Designing a minibinder against a Chloroflexota monooxygenase

The starting design is a 92-residue minibinder that lays its fifth strand alongside a strand of its target, an antibiotic biosynthesis monooxygenase from Chloroflexota.

Target: MAVKVIMERTVSSDNQGELAELLKELRARAIRQPGYVSGETLFSVDRPGAHLVISTWESLRDWKNWEKSPERTELVGKVEALLSEPSKVTVFATTPRAIAEGV

Starting design: MSKNLKVEVKKTDKGIELIAKYKDEKEEVEFYFYYSGDPYEVAVDYDGSSARVEFKDFDKYVKSKGYDEKISKLYKELFEVFKKVVEEELSK

Structure prediction before any mutation:
Amino acid sequence: MAVKVIMERTVSSDNQGELAELLKELRARAIRQPGYVSGETLFSVDRPGAHLVISTWESLRDWKNWEKSPERTELVGKVEALLSEPSKVTVFATTPRAIAEGV
Amino acid sequence: MSKNLKVEVKKTDKGIELIAKYKDEKEEVEFYFYYSGDPYEVAVDYDGSSARVEFKDFDKYVKSKGYDEKISKLYKELFEVFKKVVEEELSK
């Protein structure tokens, strides 16, 4: 059951270059994970430094396996230190039936 | 390969990666390709837009993204380089 993971981030103005490099590394590792389907990085036209990442995974389990991995956790810790506010992560299922089943 | 382009290929027991960094006066961008062993699939990334696609569908994928002509041409050229690297490795 496919899920979309939406991650909202706002970078501190002094940290944009360092964040970009960390996000490149994070993406390279994510796209190699079981169940990764696709991703887009989007930049706010109204709020400087605001980013939106939308990724698609084959299942909630695949996303959860990546989310909890030591590999991701280490890199995300470095990313969070460069942000002006904590990341907001929201996960959406592609069908209501998947939500009702608790997947 | 132009002198504005630097390409690195890494072959490991986990797969084959190609990283290409392109820089000129106007832009600085990076392309990423990864082959995990599935003979039909490549993982790709350009500027934060990524996907796992079948090799045969790469041109359609790039067209669907609507990149400008320079980027589209470079992406497709790098894909052909990557495909040759993978084909060479599989022939061993």
């Amino acid at each position: 059951m496919a899920v979309k993971v939406i991650m909202e981030r706002t970078v501190s103005s002094d940290n944009q270059g360092e964040l970009a490099e960390l996000l490149k590394e994070l993406r390279a590792r994510a796209i190699r994970q079981p169940g990764y389907v696709s991703g887009e990085t989007l930049f706010s036209v109204d709020r400087p430094g605001a980013h939106l990442v939308i990724s698609t995974w084959e299942s909630l389990r695949d996303w959860k396996n990546w989310e909890k991995s030591p590999e991701r956790t280490e890199l995300v810790g470095k990313v969070e230190a460069l942000l002006s506010e904590p990341s907001k992560v929201t996960v959406f299922a592609t069908t209501p039936r998947a939500i009702a089943e608790g997947v | 390969m132009s002198k504005n382009l630097k390409v690195e290929v890494k072959k490991t027991d986990k797969g084959i990666e190609l990283i290409a960094k392109y820089k000129d006066e106007k832009e600085e961008v990076e392309f990423y390709f990864y082959y995990s062993g599935d003979p039909y699939e490549v993982a790709v990334d350009y500027d934060g837009s990524s996907a796992r696609v079948e090799f045969k569908d790469f041109d359609k994928y790039v067209k669907s993204k609507g990149y400008d002509e320079k980027i589209s041409k470079l992406y497709k050229e790098l894909f052909e380089v990557f495909k040759k690297v993978v084909e060479e490795e599989l022939s061993k």

Binder Gly48, Ser50 and Arg52 pair backbone to backbone with target Thr41, Gly39 and Val37. Beside this seam, the binder's sheet covers Ala28, Ile31 and Arg32 on a target helix, and salt bridges reach target Lys24, Arg27, Arg32 and Glu40. All structures and binding outcomes here come from computation, not experiment. Each candidate is made from, and compared with, the working design, meaning the best one so far.

1. Q: Binder Ala43, on strand 4, rests against target Ile31, and binder Ser49, on strand 5, hydrogen-bonds to target Glu40. Is predicted binding lower or higher after A43V and S49R? A: Lower. Val43 still meets Ile31, and Arg49 forms a salt bridge with Glu40, but binder Lys65 loses its own. The new bridge may merely displace an old one, and the branched valine may fit less well.

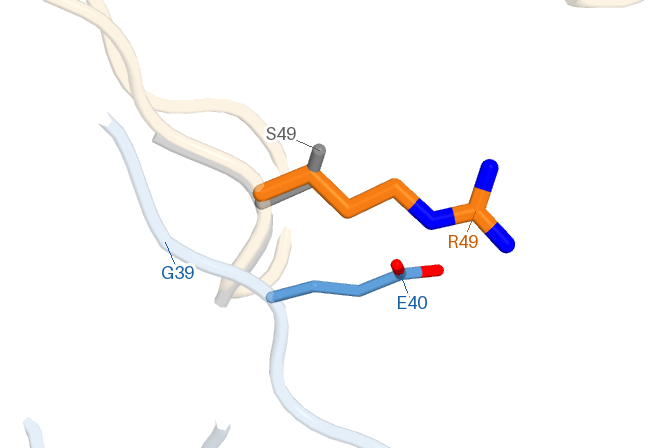
S49R beside target Gly39 and Glu40, with the old side chain gray, the new one orange and target residues blue. Throughout, dashed lines are the polar contacts of just the one model drawn; the description keeps to bonds found in a majority of the models.

2. Q: Besides pairing strands, binder Ser50 hydrogen-bonds to target Tyr36 and Gly39, while binder Arg52 lies against Tyr36 and bonds to its backbone. Do S50F and R52Y leave affinity intact? A: No, predicted affinity drops sharply. The binder has no reliable placement, possibly because the rings add bulk at the seam while removing its side-chain hydrogen bonds.

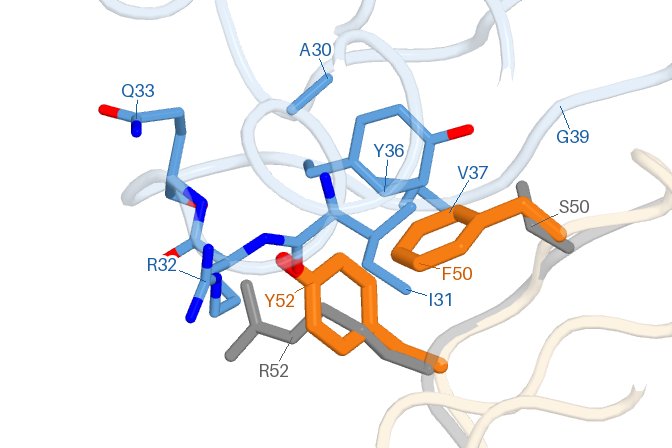
S50F and R52Y laid onto the earlier pose, near target Ile31, Tyr36, Val37 and Gly39.

3. Q: Binder Ala51, on strand 5, grazes target Val37 and Ser38, and binder Lys65, on helix 1, bridges to target Glu40. Do A51D and K65Q weaken binding? A: No, modelled binding looks unaffected. Asp51 stays marginal, and both Gln65 and binder Ser49 let go of Glu40, while the binder gains packing against target Ile31 and Arg32. The Glu40 links seem dispensable, or their loss is offset. Neither replacement is kept.

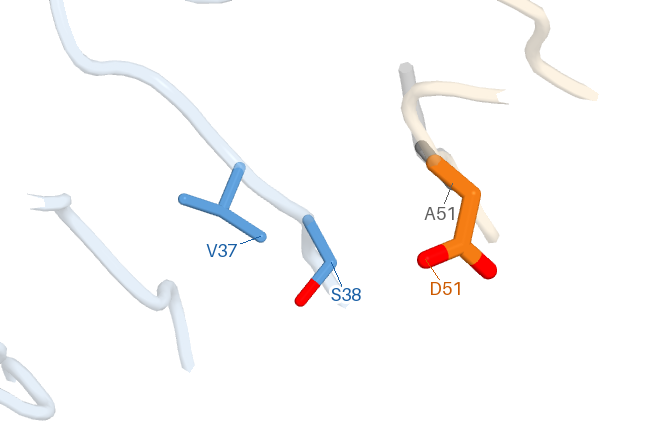
A51D beside target Val37 and Ser38.

4. Q: Binder Glu17, on strand 2, forms a salt bridge with target Arg32, and binder Ser50 bonds to target Tyr36 and Gly39. Are E17K and S50I likely to harm binding? A: Yes, they are predicted to be very harmful. No convincing complex emerges. Lysine probably repels Arg32, and isoleucine lacks serine's hydrogen-bonding hydroxyl.

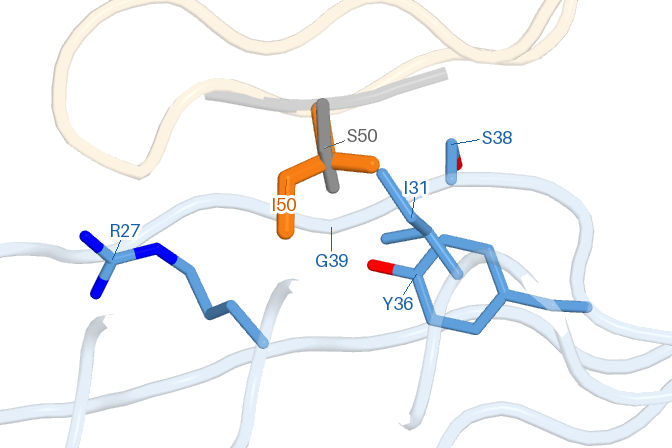
S50I laid onto the earlier pose, among target Arg27, Ile31, Tyr36 and Gly39.

5. Q: Binder Ala43 touches target Ile31, and binder Lys65 pairs with target Glu40. What is the binding verdict on A43L and K65I? A: Unfavorable: much weaker predicted binding, with the binder's position left uncertain. Since candidate 3 tolerates losing the Lys65 bridge, leucine crowding the target helix is a plausible cause, though isoleucine may carry its own cost.

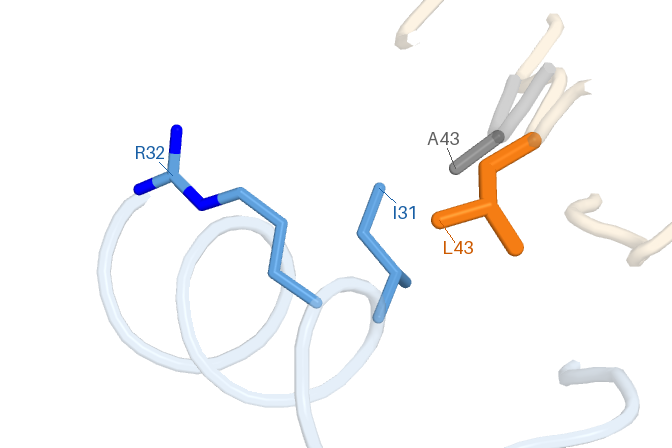
A43L beside target Ile31 and Arg32.

6. Q: Binder Glu17 pairs with target Arg32, and binder Gly48, in a loop, bonds through its backbone to target Thr41. Would we regret ordering E17Y with G48D? A: Probably; computed binding gets far worse. No dependable arrangement is found. Tyrosine cannot supply the salt bridge, and aspartate may strain a turn that suits flexible glycine.

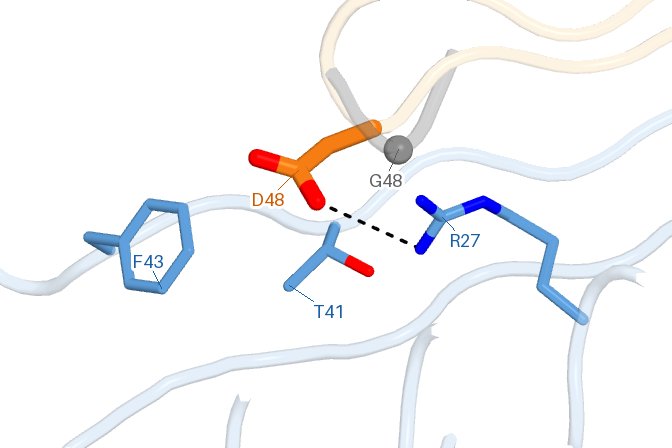
G48D near target Arg27, Thr41 and Phe43.

7. Q: Binder Ala51 skims target Val37 and Ser38, while binder Arg52 holds target Tyr36 and Val37. Is predicted binding lower or higher after A51L and R52T? A: Much lower, and the binder no longer settles clearly into place. Threonine suits a strand but is probably too short to reproduce arginine's contacts with Tyr36. Leucine's share cannot be separated.

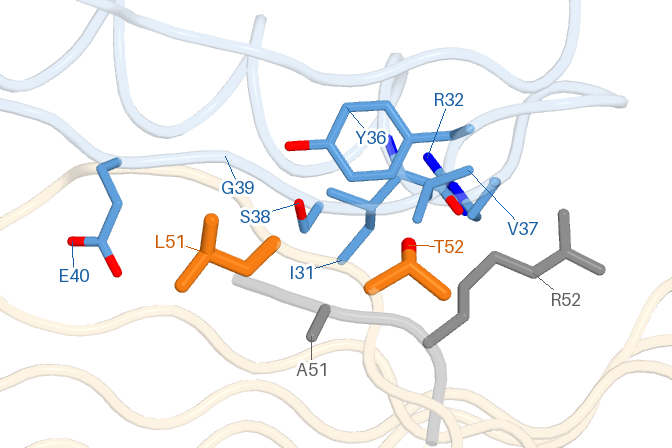
R52T and A51L laid onto the earlier pose, along target Tyr36, Val37, Ser38 and Gly39.

8. Q: Binder Gly48 bonds to target Thr41, and binder Ser50 to target Tyr36 and Gly39. Do G48N and S50W leave affinity intact? A: No, predicted affinity drops. Both positions keep their backbone pairing, Asn48 leans on target Thr41 and Phe43, and Trp50 spreads over a patch including target Arg27, Ile31 and Tyr36. However, the serine hydroxyl's bond to Gly39 disappears, binder Tyr32 leaves Ile31, and binder Ser49 and Arg52 lose hydrogen bonds. The new packing seems to come at the neighbors' expense.

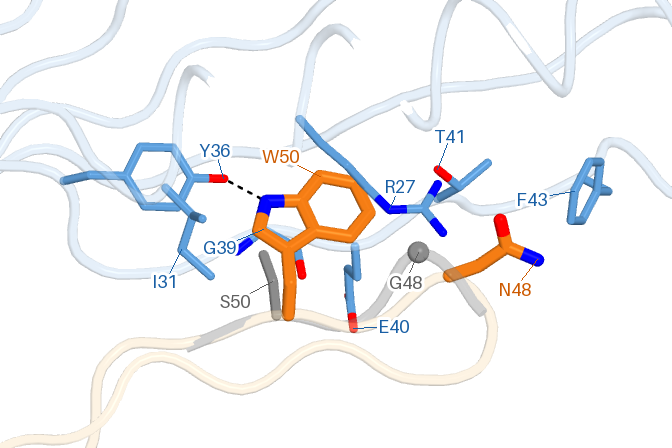
S50W and G48N with target Arg27, Ile31, Tyr36, Thr41 and Phe43.

9. Q: Target Arg32 is held by a salt bridge from binder Glu17 and by contact with binder Tyr34, on strand 3. Do E17V and Y34H weaken binding? A: Yes, in the prediction they do. His34 still meets Arg32, but Val17 makes no lasting contact. Losing the negative charge and shrinking the ring probably loosen the hold on this arginine.

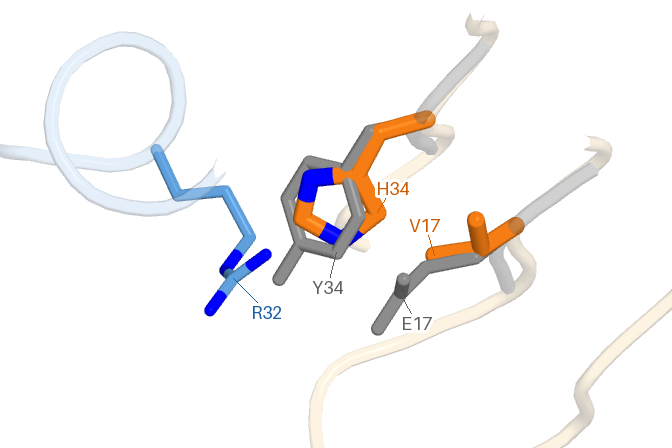
Y34H and E17V around target Arg32.

10. Q: Binder Gly48 pairs with target Thr41, and binder Lys65 with target Glu40. Are G48L and K65F likely to harm binding? A: Yes, severe harm is predicted, and no trustworthy placement remains. Leucine may suit the turn poorly, although asparagine there preserves the pairing, and phenylalanine puts a hydrophobic ring where a charge used to be.

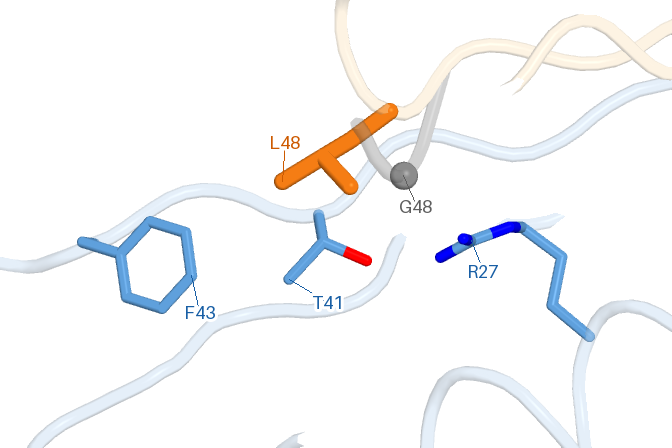
G48L near target Arg27, Thr41 and Phe43.

11. Q: On strand 3, binder Glu30 lies along target Lys24 in a salt bridge, and binder Tyr34 rests against target Arg32. What is the binding verdict on E30V and Y34E? A: Unfavorable: far weaker predicted binding, without a well-defined complex. Valine cannot pair with the lysine's charge. Glutamate might attract Arg32, but it probably cannot stand in for a broad aromatic face.

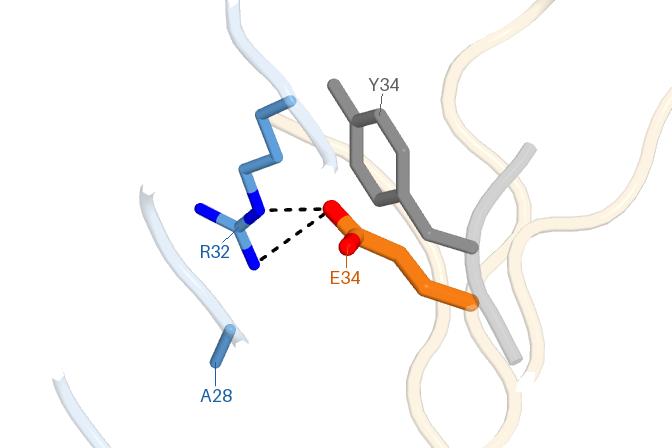
Y34E beside target Ala28 and Arg32.

12. Q: Binder Lys21, on strand 2, has no regular target partner, while binder Ser50 bonds to target Tyr36 and Gly39. Would we regret ordering K21R with S50I? A: Probably; modelled binding gets worse. Arg21 also finds no partner. Ile50 keeps the backbone pairing and nestles among target Arg27, Ile31 and Tyr36, and binder Arg52 gains bonds to the target backbone, but these apparently do not repay the lost hydroxyl. The milder result suggests that E17K adds to the damage in candidate 4.

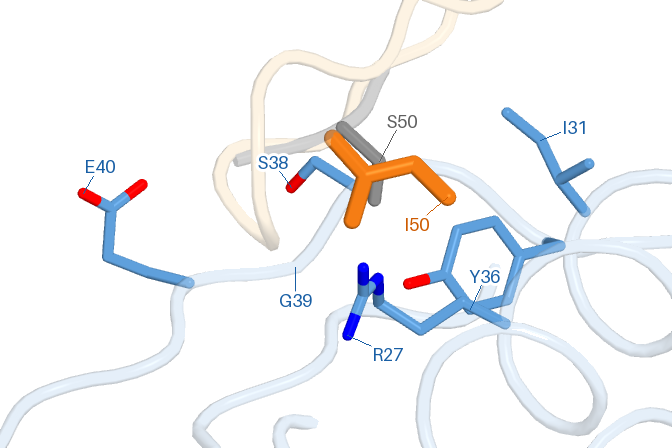
S50I among target Arg27, Ile31, Tyr36 and Gly39.

13. Q: Binder Tyr34 lies against target Arg32, and binder Ala43 against target Ile31. Is predicted binding lower or higher after Y34W and A43S? A: Much higher, and this becomes the working design. Trp34 keeps the Arg32 contact, Ser43 only brushes Ile31, and binder Asp45 and Ser50 now close against that isoleucine. The larger ring may support arginine better while a small residue at 43 lets the sheet sit close, but neither replacement can take the credit alone.

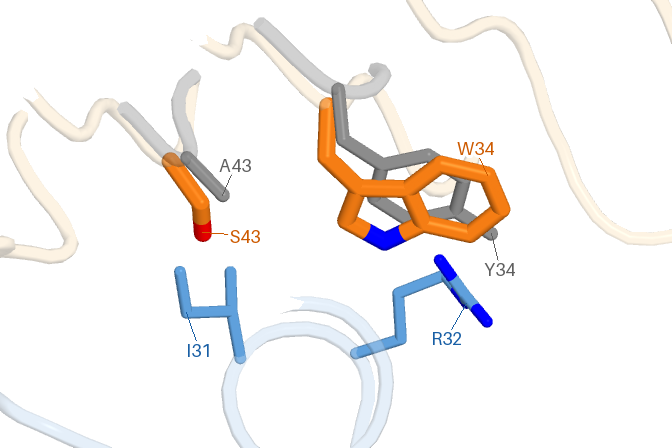
Y34W and A43S beside target Ile31 and Arg32.

14. Q: Binder Tyr35, on strand 3, and Leu78, on helix 2, make no sustained contact with the target. Do Y35W and L78G leave affinity intact? A: No, predicted affinity actually increases, and both join the working design. Neither new residue engages the target, so the contacts do not explain the gain.

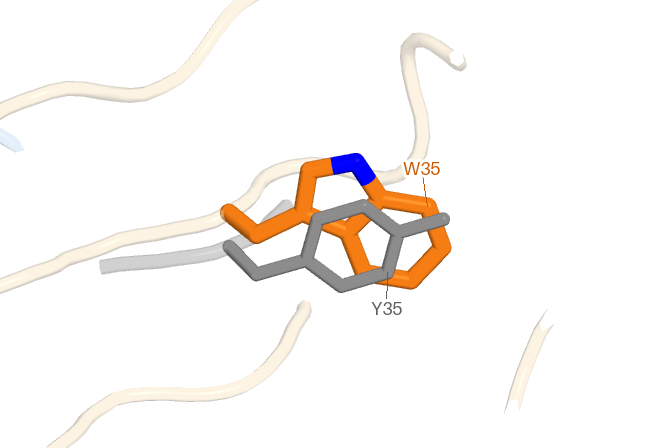
Y35W, with no target residue close enough to be drawn.

15. Q: Binder Ala51 still grazes target Val37 and Ser38. Binder Arg52 bonds to the backbones of target Tyr36 and Val37, and now also lies against Val37 and bridges to target Glu58. Do A51F and R52M weaken binding? A: Yes, weaker binding is predicted. Phe51 presses against Ser38 and Met52 keeps the Val37 contacts, but the links to Tyr36 and Glu58 vanish. Methionine seems to mimic arginine's stalk without replacing its charged tip.

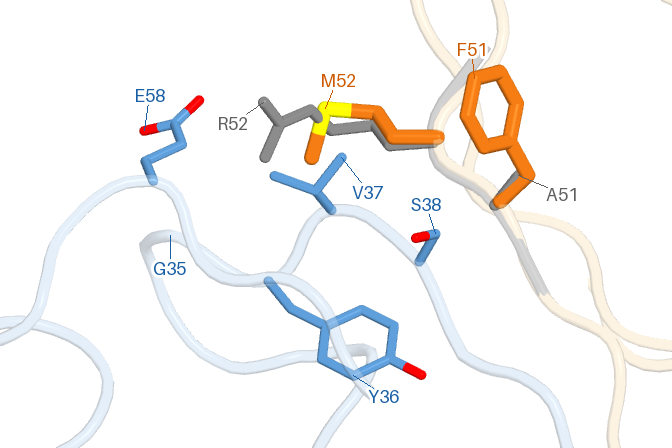
R52M and A51F near target Tyr36, Val37, Ser38 and Glu58.

16. Q: Binder Ser43 lightly meets target Ile31, and binder Arg52 engages target Tyr36, Val37 and Glu58. Are S43M and R52F likely to harm binding? A: Yes, the expected harm is large. Met43 reaches Ile31 and Tyr36, but Phe52 retains only packing against Val37, losing even the backbone pairing. Binder Tyr32 also leaves Ile31, and binder Ser49 releases target Glu40. The added bulk may pry open this end of the seam.

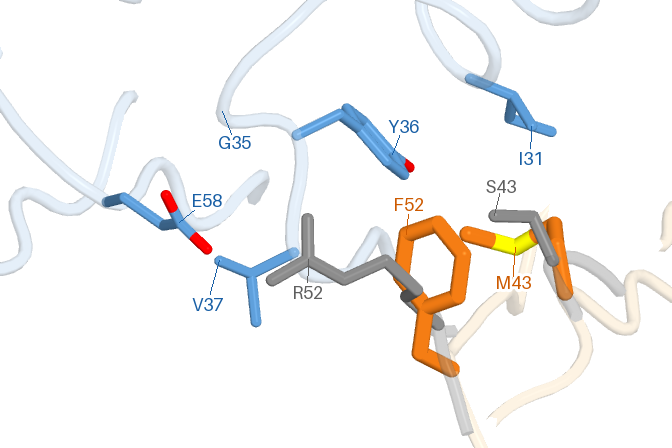
R52F and S43M near target Ile31, Tyr36, Val37 and Glu58.

17. Q: Binder Ser50 touches target Ile31 and bonds to target Tyr36 and Gly39, while binder Lys65 bridges to target Glu40. What is the binding verdict on S50T and K65Y? A: Unfavorable: far weaker predicted binding. Thr50 keeps serine's hydrogen bonds, but Tyr65 hardly reaches Glu40 and binder Ser49 loses it. Binder Asp45 shifts its packing from Ile31 to target Arg27, and binder Arg52 stops leaning on target Val37. The extra methyl may unsettle a close fit, though the contacts only partly explain so large a loss.

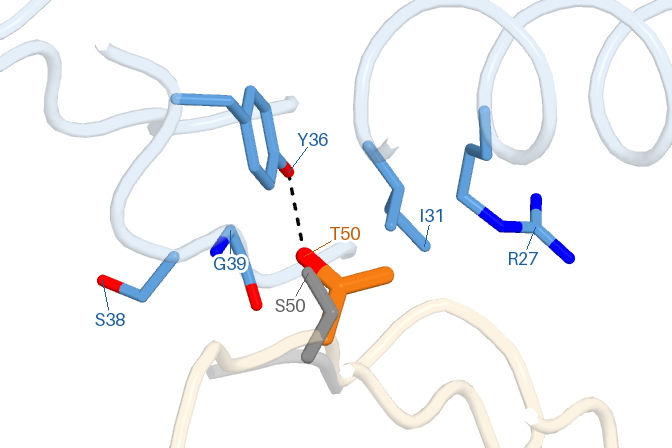
S50T among target Arg27, Ile31, Tyr36 and Gly39.

The best design overall is candidate 14, which carries Y34W, A43S, Y35W and L78G. It is predicted to bind far better than the starting design, with a confidently modelled interface.

Final design: MSKNLKVEVKKTDKGIELIAKYKDEKEEVEFYFWWSGDPYEVSVDYDGSSARVEFKDFDKYVKSKGYDEKISKLYKEGFEVFKKVVEEELSK

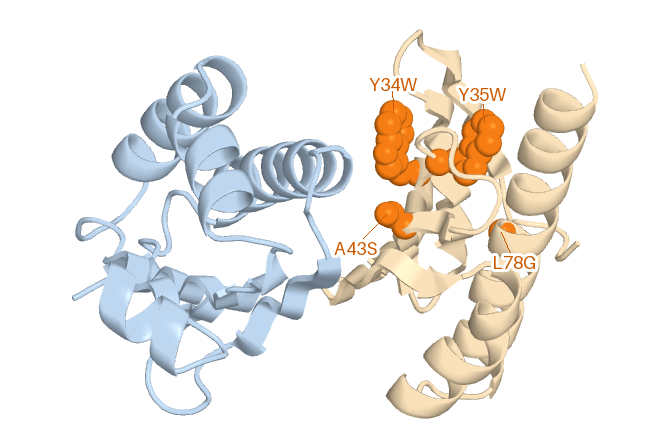
The final complex, with the target pale blue, the binder pale orange and side chains that differ from the start as orange spheres.

What does this target want from a binder? The predictions favor a strand paired with target Val37, Gly39 and Thr41. Along that seam, they prefer glycine in the binder's turn at 48, a small hydroxyl-bearing serine at 50, and arginine at 52 to reach the backbone of target Tyr36 and the charge of target Glu58.

Over the target helix, they favor aromatic binder residues, Tyr32 and Trp34, covering target Ala28, Ile31 and Arg32, together with a small residue such as serine at binder position 43. Acidic binder residues Glu17, Glu30 and Asp45 complement target Arg32, Lys24 and Arg27, respectively. The links to target Glu40 look more negotiable, and binder Trp35 and Gly78 are favored as a pair for no evident interface reason.

Because the replacements all come in pairs, these single-position preferences remain inferences. Taken together, the predictions argue against adding bulk at binder positions 43, 48 and 50, removing the arginine at 52, or giving up the acids and broad rings that face the target's basic helix.